Side-chain substitutions in a minibinder against a DUF2577 protein

The target was a DUF2577 domain-containing protein from Lachnospiraceae.

Target sequence: MNGYEKLIKIMRNTGSTSNNVFLVTMESSNSCYLNNLKLEKDDLFISQHLVTGWYIDPETFIKPLEKGDMVILMKLDETKYVVIGRVV

Starting minibinder: SEDELLSQEEKEQFILAFAQALLDLMKKHGKLEKIIDHAGAMHKFIFEVQKDVTLKDFLKLAEKYAKEVADSEEEAQELMDTVKEYIKQLQ

The two are predicted to dock like this:
Amino acid sequence: MNGYEKLIKIMRNTGSTSNNVFLVTMESSNSCYLNNLKLEKDDLFISQHLVTGWYIDPETFIKPLEKGDMVILMKLDETKYVVIGRVV
Amino acid sequence: SEDELLSQEEKEQFILAFAQALLDLMKKHGKLEKIIDHAGAMHKFIFEVQKDVTLKDFLKLAEKYAKEVADSEEEAQELMDTVKEYIKQLQ
Repeated sequence: MNGYEKLIKIMRNTGSTSNNVFLVTMESSNSCYLNNLKLEKDDLFISQHLVTGWYIDPETFIKPLEKGDMVILMKLDETKYVVIGRVV
Repeated sequence: SEDELLSQEEKEQFILAFAQALLDLMKKHGKLEKIIDHAGAMHKFIFEVQKDVTLKDFLKLAEKYAKEVADSEEEAQELMDTVKEYIKQLQ
């Protein structure tokens, strides 16, 4: 059982809402799969700094999202998701 | 122990715990539409957690960013209480 599955199990046992935070790999800069569901540009909210890159401090540039990035995906409702941050 | 460096698996689990706690807080208080406004703070938090950090370091970072994303000290504390509960259960 991976860490994500363990966390979901704990949340269900404590009565928290489960299945609304996910670790996913970006399929492109603005698309990913959640299991068999392809989420595309119109399904995803991605903040501008993840689209263009940003200086997290004066000397450190964080590059834009690209294919292969592992991110945290939050489900807002049945049709809309947020990419909240890159994990690795 | 809290003075040992977190493994990569622990970092991922604890970052997810924070993310879920934030989502729960915002949903509870009817603020879900504002979640995208916190992506910058969340990314900074994740970036710092990816350094060599202990559980103690993680909790200090989490508290810092909880204050940044919450609308009040009360909500920041509520967020941190949830994060600590999730981490306790993951251990």

All structures and effects on binding described here came from computation, not from experiment.

1. M42Y, in the binder's second helix, came out behind the starting sequence in the prediction. Methionine had rested against target I84, while tyrosine reached both I84 and I72, and binder A39 also met target I84. The added contacts did not help, perhaps because a rigid ring with a polar tip suited this aliphatic patch less well than flexible methionine. The starting sequence remained the working design.

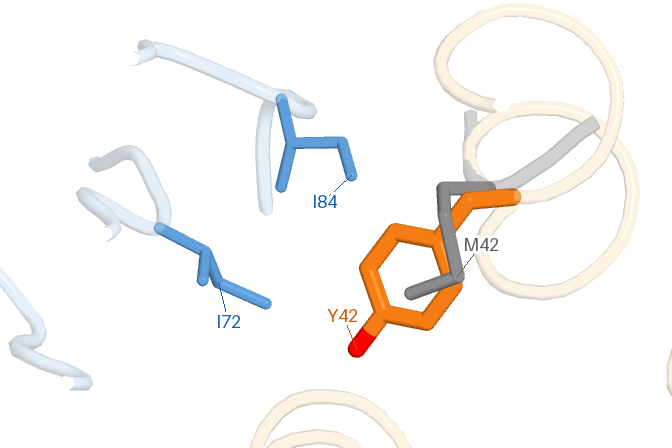
M42Y beside target I72 and I84, with the old side chain in gray, the new one in orange and target residues in blue. Only one of the repeated predictions is pictured each time, with dashes for its possible hydrogen bonds; the text counts only contacts that most of the models share.

2. F47L, farther along helix 2, left predicted binding about the same and was not kept. Phenylalanine had spanned target I56, T60 and I62, whereas leucine reached only I62. Binder A39 picked up target I84, and binder H43 traded target W54 for R86. A smaller hydrophobic residue apparently sufficed, possibly helped by those shifts.

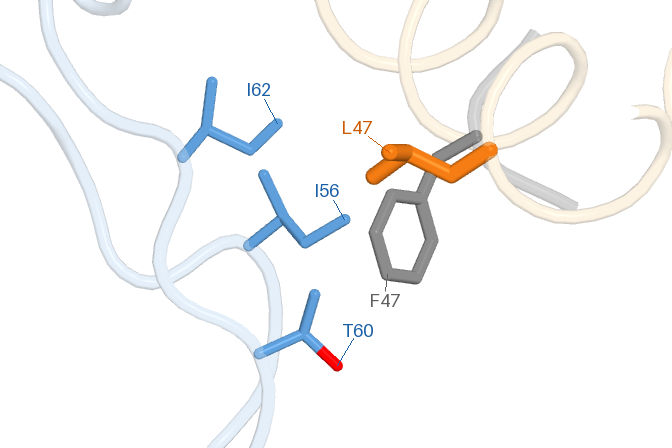
F47L with target I56, T60 and I62.

3. With H43V in helix 2, predicted binding was essentially unchanged. Valine preserved histidine's packing against target L50 and W54 and added I62, suggesting that a compact nonpolar side chain could also use this surface. The working design kept histidine.

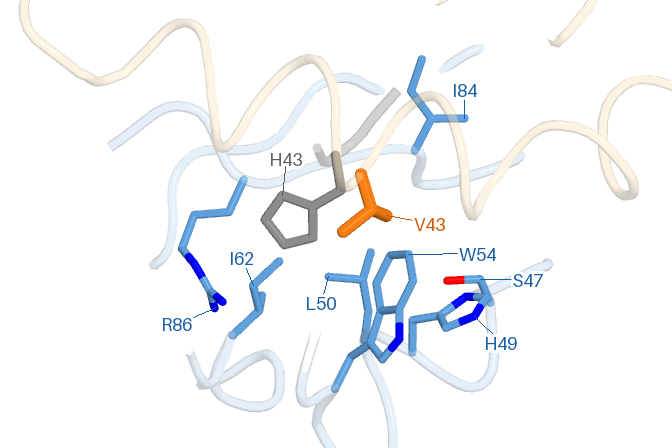
H43V among target residues including H49, L50, W54 and I62.

4. Q89E, in helix 4, came out level in the prediction and was set aside. Glutamine and glutamate both lay against target I10. That contact probably depended on the methylene groups they share more than on the amide or the charge.

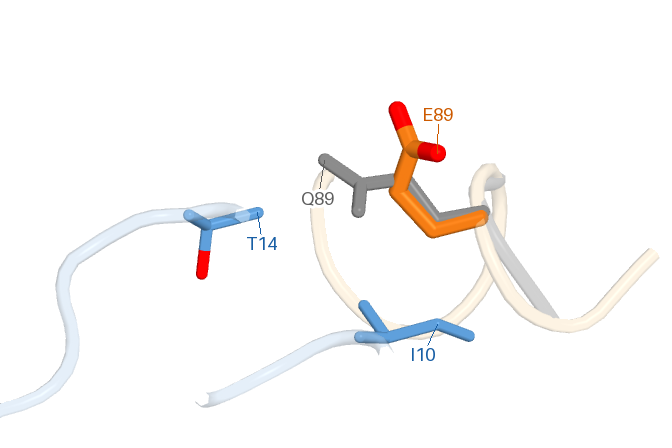
Q89E near target I10 and T14.

5. K44A, in helix 2, reduced predicted binding. Lysine had touched target W54 and I56, but alanine retained only I56. The long hydrocarbon stem of lysine can lie along an aromatic ring, so uncovering the tryptophan was the likely cost. Lysine stayed.

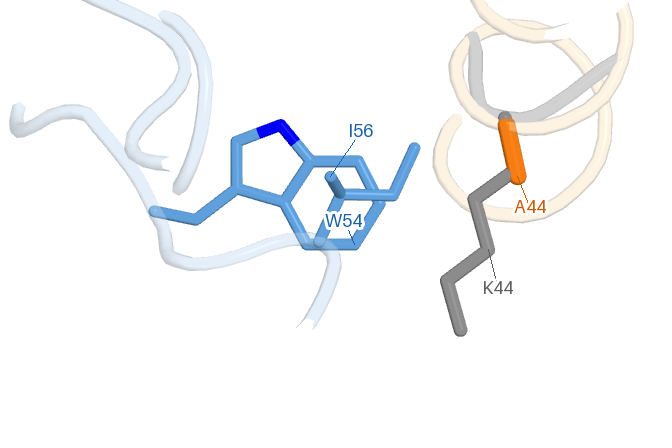
K44A with target W54 and I56.

6. G40A, in helix 2, came out ahead in the prediction. Glycine had only grazed target H49 and W54, and the new methyl group settled against W54. Binder H43 gained packing with target I56 and R86 and a hydrogen bond to the R86 backbone, although binder I46 lost target G85. Better coverage of the tryptophan and alanine's greater helix preference may both have contributed. This candidate became the working design.

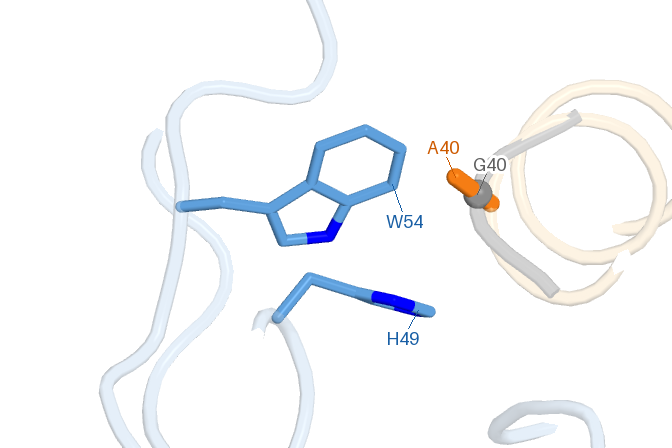
G40A next to target H49 and W54.

7. I36L, earlier in helix 2, made no appreciable difference to predicted binding relative to the G40A design. Leucine held on to target F45 and S47 and exchanged I46 for V82. Helix 1 gained contacts with target F22 and L23, while binder H43 lost its packing and hydrogen bond with target R86. These changes may have cancelled out, and isoleucine was retained.

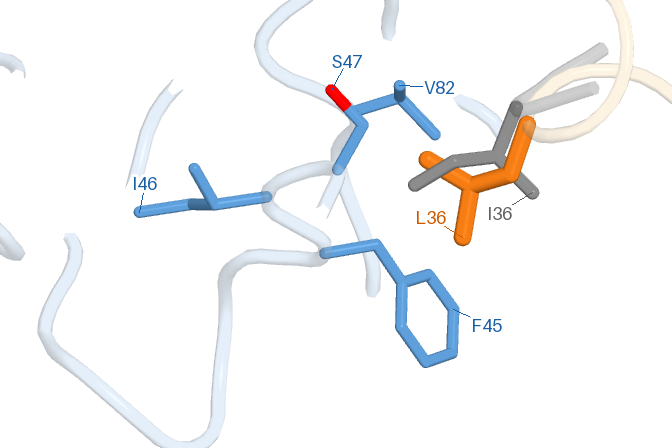
I36L with target F45, I46, S47 and V82.

8. The candidate carrying E12Q in helix 1 roughly tied with the working design in the prediction. Glutamate had skimmed target L23 and V87, and glutamine was similarly peripheral, near L23 and M70. Binder A19 gained target V21, while binder H43 stopped packing against target R86. The charge seemed to matter little here, and the substitution was dropped.

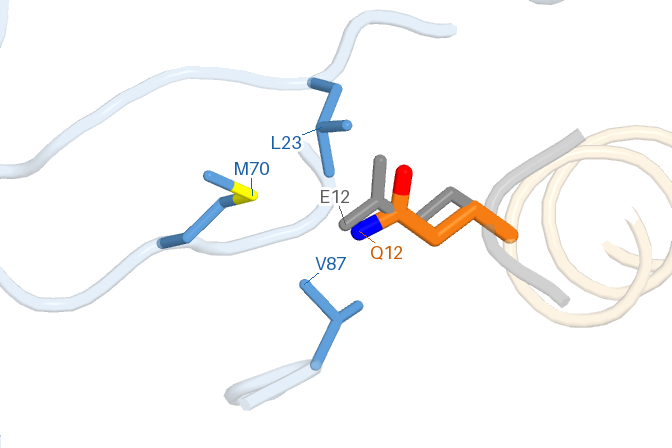
E12Q near target L23, M70 and V87.

9. Q20L, in helix 1, fell far behind in the prediction and was discarded. Glutamine had packed against target M11 and V21 and hydrogen-bonded to the backbone of N20 and V21. Leucine, whose side chain cannot form such bonds, kept only M11. Binder I35, I36 and H43 also lost target L76, S47 and I56, respectively, which suggested that the amide helped position the whole binder.

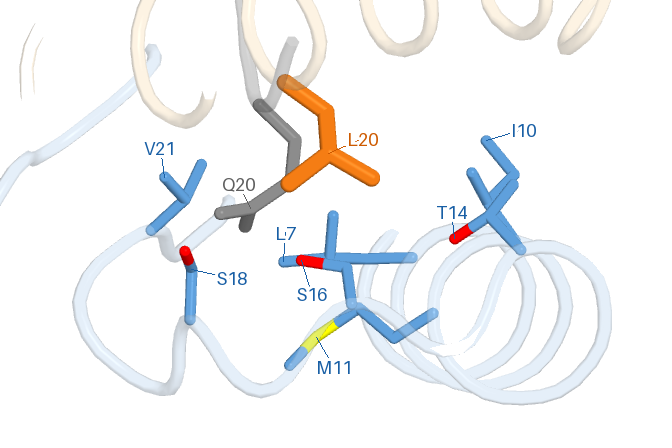
Q20L amid target residues including L7, M11, T14 and V21.

10. F47A, in helix 2, sharply reduced predicted binding. The ring's contacts with target I56, T60 and I62 vanished, and alanine found no lasting replacement. Binder H43 gained target L50 but lost W54, I56 and a hydrogen bond to H49. Since leucine had been tolerated in the starting design, the position seemed to need hydrophobic reach more than aromaticity. Phenylalanine stayed.

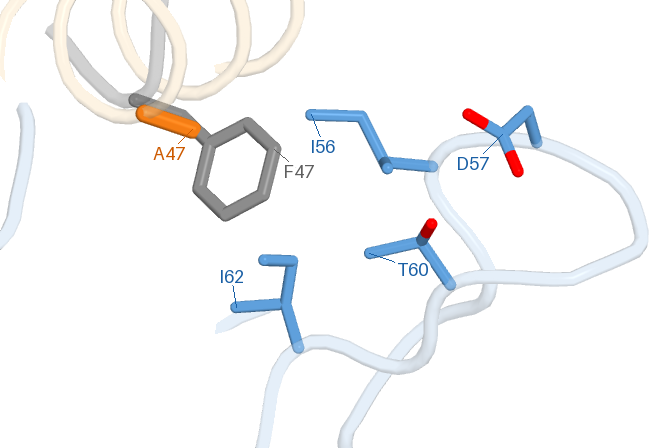
F47A with target I56, D57, T60 and I62.

11. Predicted binding held steady with A19M in helix 1. Alanine had been at the fringe of target V21, I72 and M74, and methionine extended far enough to pack against I72 and M74. There was evidently room for it, but the contacts did not explain why filling that room brought no benefit. It was not carried forward.

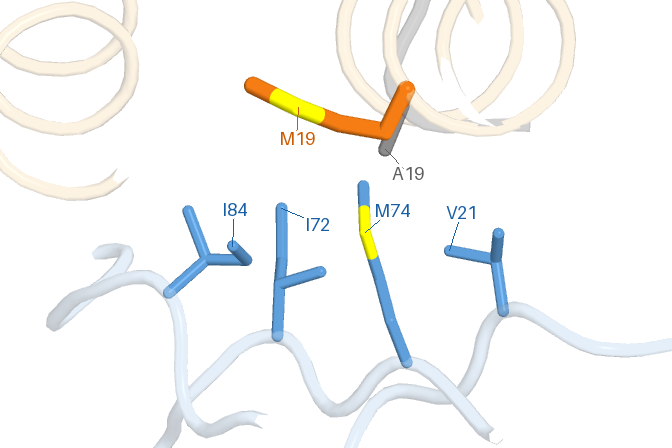
A19M facing target V21, I72, M74 and I84.

12. A40P, in helix 2, improved predicted binding. Where alanine had met only target W54, the proline ring lay against both H49 and W54. Binder L16 and A19 also gained target F22 and V21, respectively. Proline lacks a backbone NH and often disrupts helices, but here its fit against the aromatic side chains may have outweighed any such cost. The working design now carried P40.

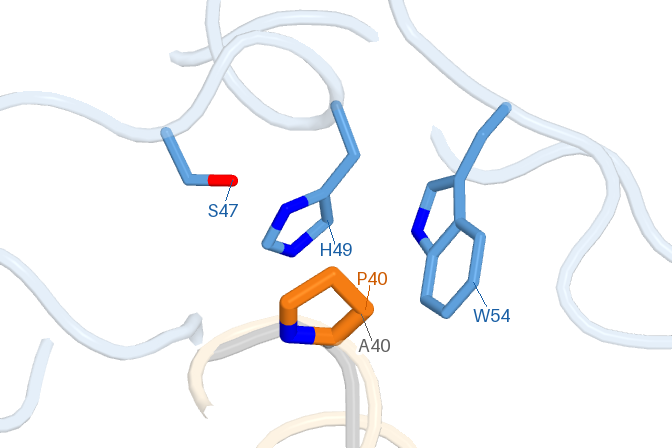
A40P beside target S47, H49 and W54.

13. E74K, in helix 4, was neutral in the prediction and was not adopted. Neither side chain made a persistent contact with the target, which probably explained why even a charge reversal had so little effect.

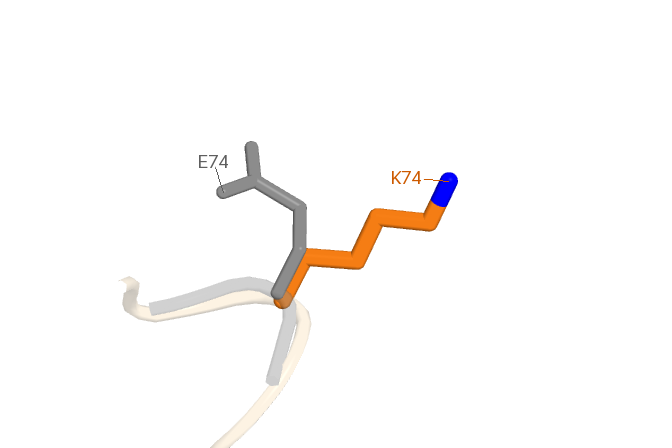
E74K, with no target residue close enough to be drawn.

14. I36L, this time with P40 in the same helix, came out about even in the prediction. Isoleucine had contacted target F45, I46, S47 and V82, whereas leucine kept just F45 and S47. Those shared contacts survived in both backgrounds and may have been the ones that mattered. Isoleucine remained in place.

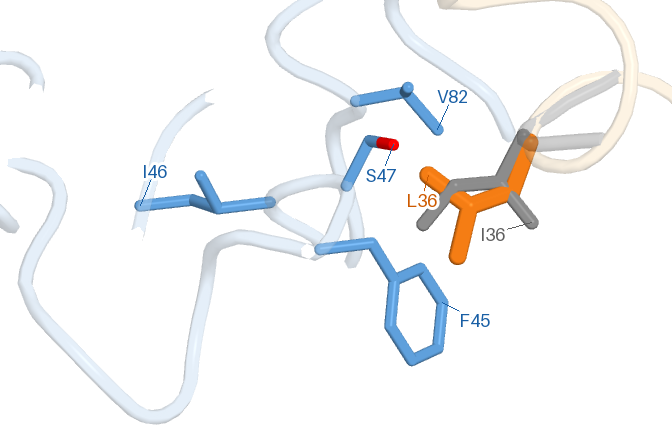
I36L alongside target F45, I46, S47 and V82.

15. Q13E, in helix 1, left predicted binding much as it was. Glutamate maintained the packing against target G3, hydrogen-bonded to its backbone and formed a salt bridge with target K6. Binder Y86 gained target I10 and T14, while binder L16 lost target Y4. The new polar bonds may only have repaid the cost of stripping water from charged groups. The working design kept glutamine.

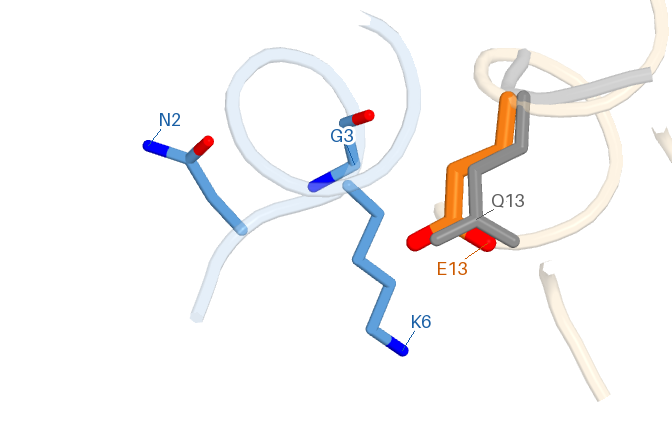
Q13E near target N2, G3 and K6.

16. H43K, in helix 2, came out far behind in the prediction. Histidine had packed against target H49, W54, G85 and R86, with hydrogen bonds to H49 and the R86 backbone. Lysine retained only the packing with H49 and W54. Helix 1 both gained and lost contacts, and binder I36 lost target V82. Valine had been tolerated here before position 40 changed, so missing hydrogen bonds might not be the whole story: a long, charged side chain may have fitted this site poorly. Histidine stayed.

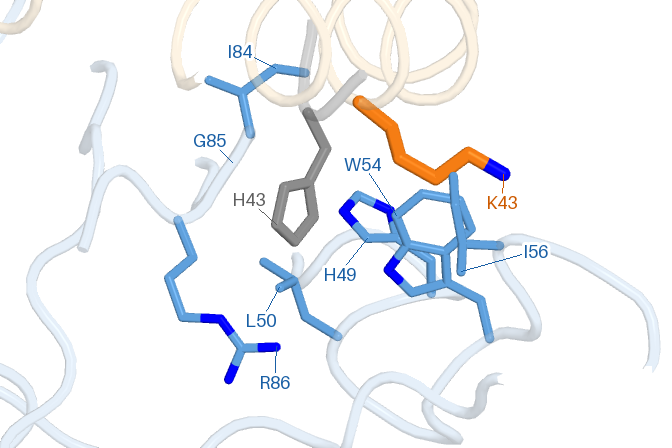
H43K among target residues including H49, W54, G85 and R86.

17. For Q50L, late in helix 2, the prediction showed no real change. Leucine still lay against target V87 but gave up glutamine's hydrogen bond to that residue's backbone. Binder I46 gained target I72, and binder L16 moved from target F22 to L23. The bond appeared dispensable, or was offset by the new packing. The substitution was not kept.

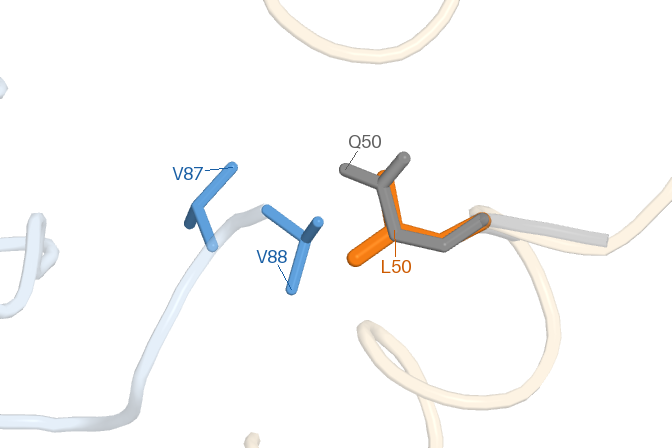
Q50L with target V87 and V88.

18. Q89M, in helix 4, matched the working design in predicted binding and was not adopted. Methionine kept the contact with target I10 and extended to T14. Together with the glutamate result, this suggested a permissive position where several fairly long side chains served equally well.

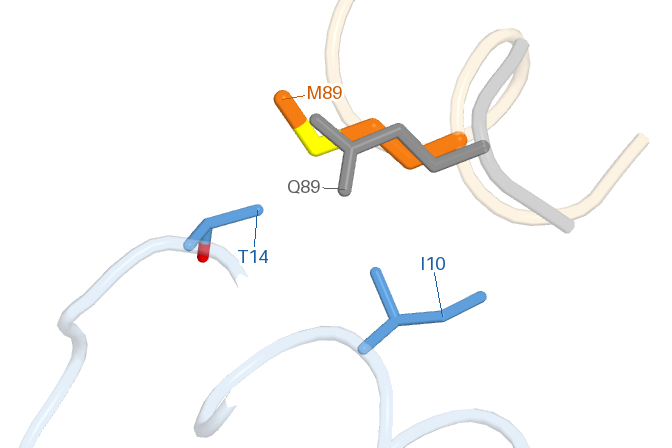
Q89M next to target I10 and T14.

The best design overall was candidate 12, which differed from the start only by G40P, reached by way of alanine. Its predicted binding was greatly improved over the starting design, and its interface was modelled with confidence.

Final sequence: SEDELLSQEEKEQFILAFAQALLDLMKKHGKLEKIIDHAPAMHKFIFEVQKDVTLKDFLKLAEKYAKEVADSEEEAQELMDTVKEYIKQLQ

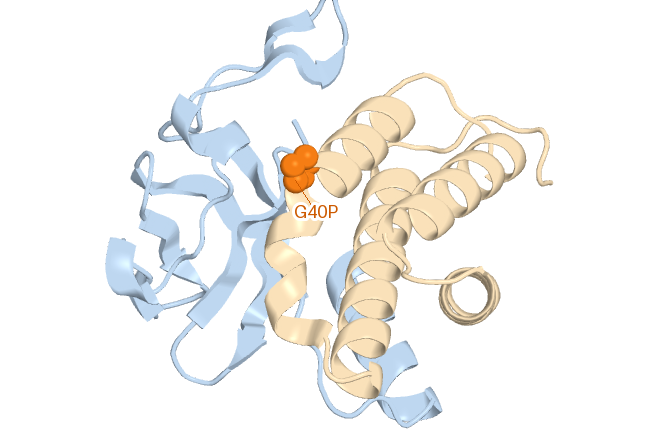
The final complex, with the target in pale blue, the binder in pale orange and the G40P side chain as orange spheres.

Taken together, the predictions favored a binder whose second helix closely covered the target surface around H49, W54, I56 and I62. At binder position 40, proline did better than alanine, and alanine better than glycine. Position 44 favored lysine over alanine, probably for its reach to target W54. Position 47 needed a sizeable hydrophobic side chain such as phenylalanine or leucine. Position 43 suited histidine, with valine tolerated in the starting design, and position 42 favored methionine over tyrosine against target I84.

On helix 1, the predictions favored glutamine at position 20, where it could hydrogen-bond to the target backbone around N20. Binder L16, L23, L32, I35, I46 and L90 supplied further hydrophobic contacts in the model but were never varied, and position 36 accepted either isoleucine or leucine.

The substitutions to avoid, as predicted, were above all Q20L, F47A and H43K, followed by M42Y and K44A. Those tried at binder positions 12, 13, 19, 50, 74 and 89 made little difference to predicted binding, even when they added packing or a salt bridge.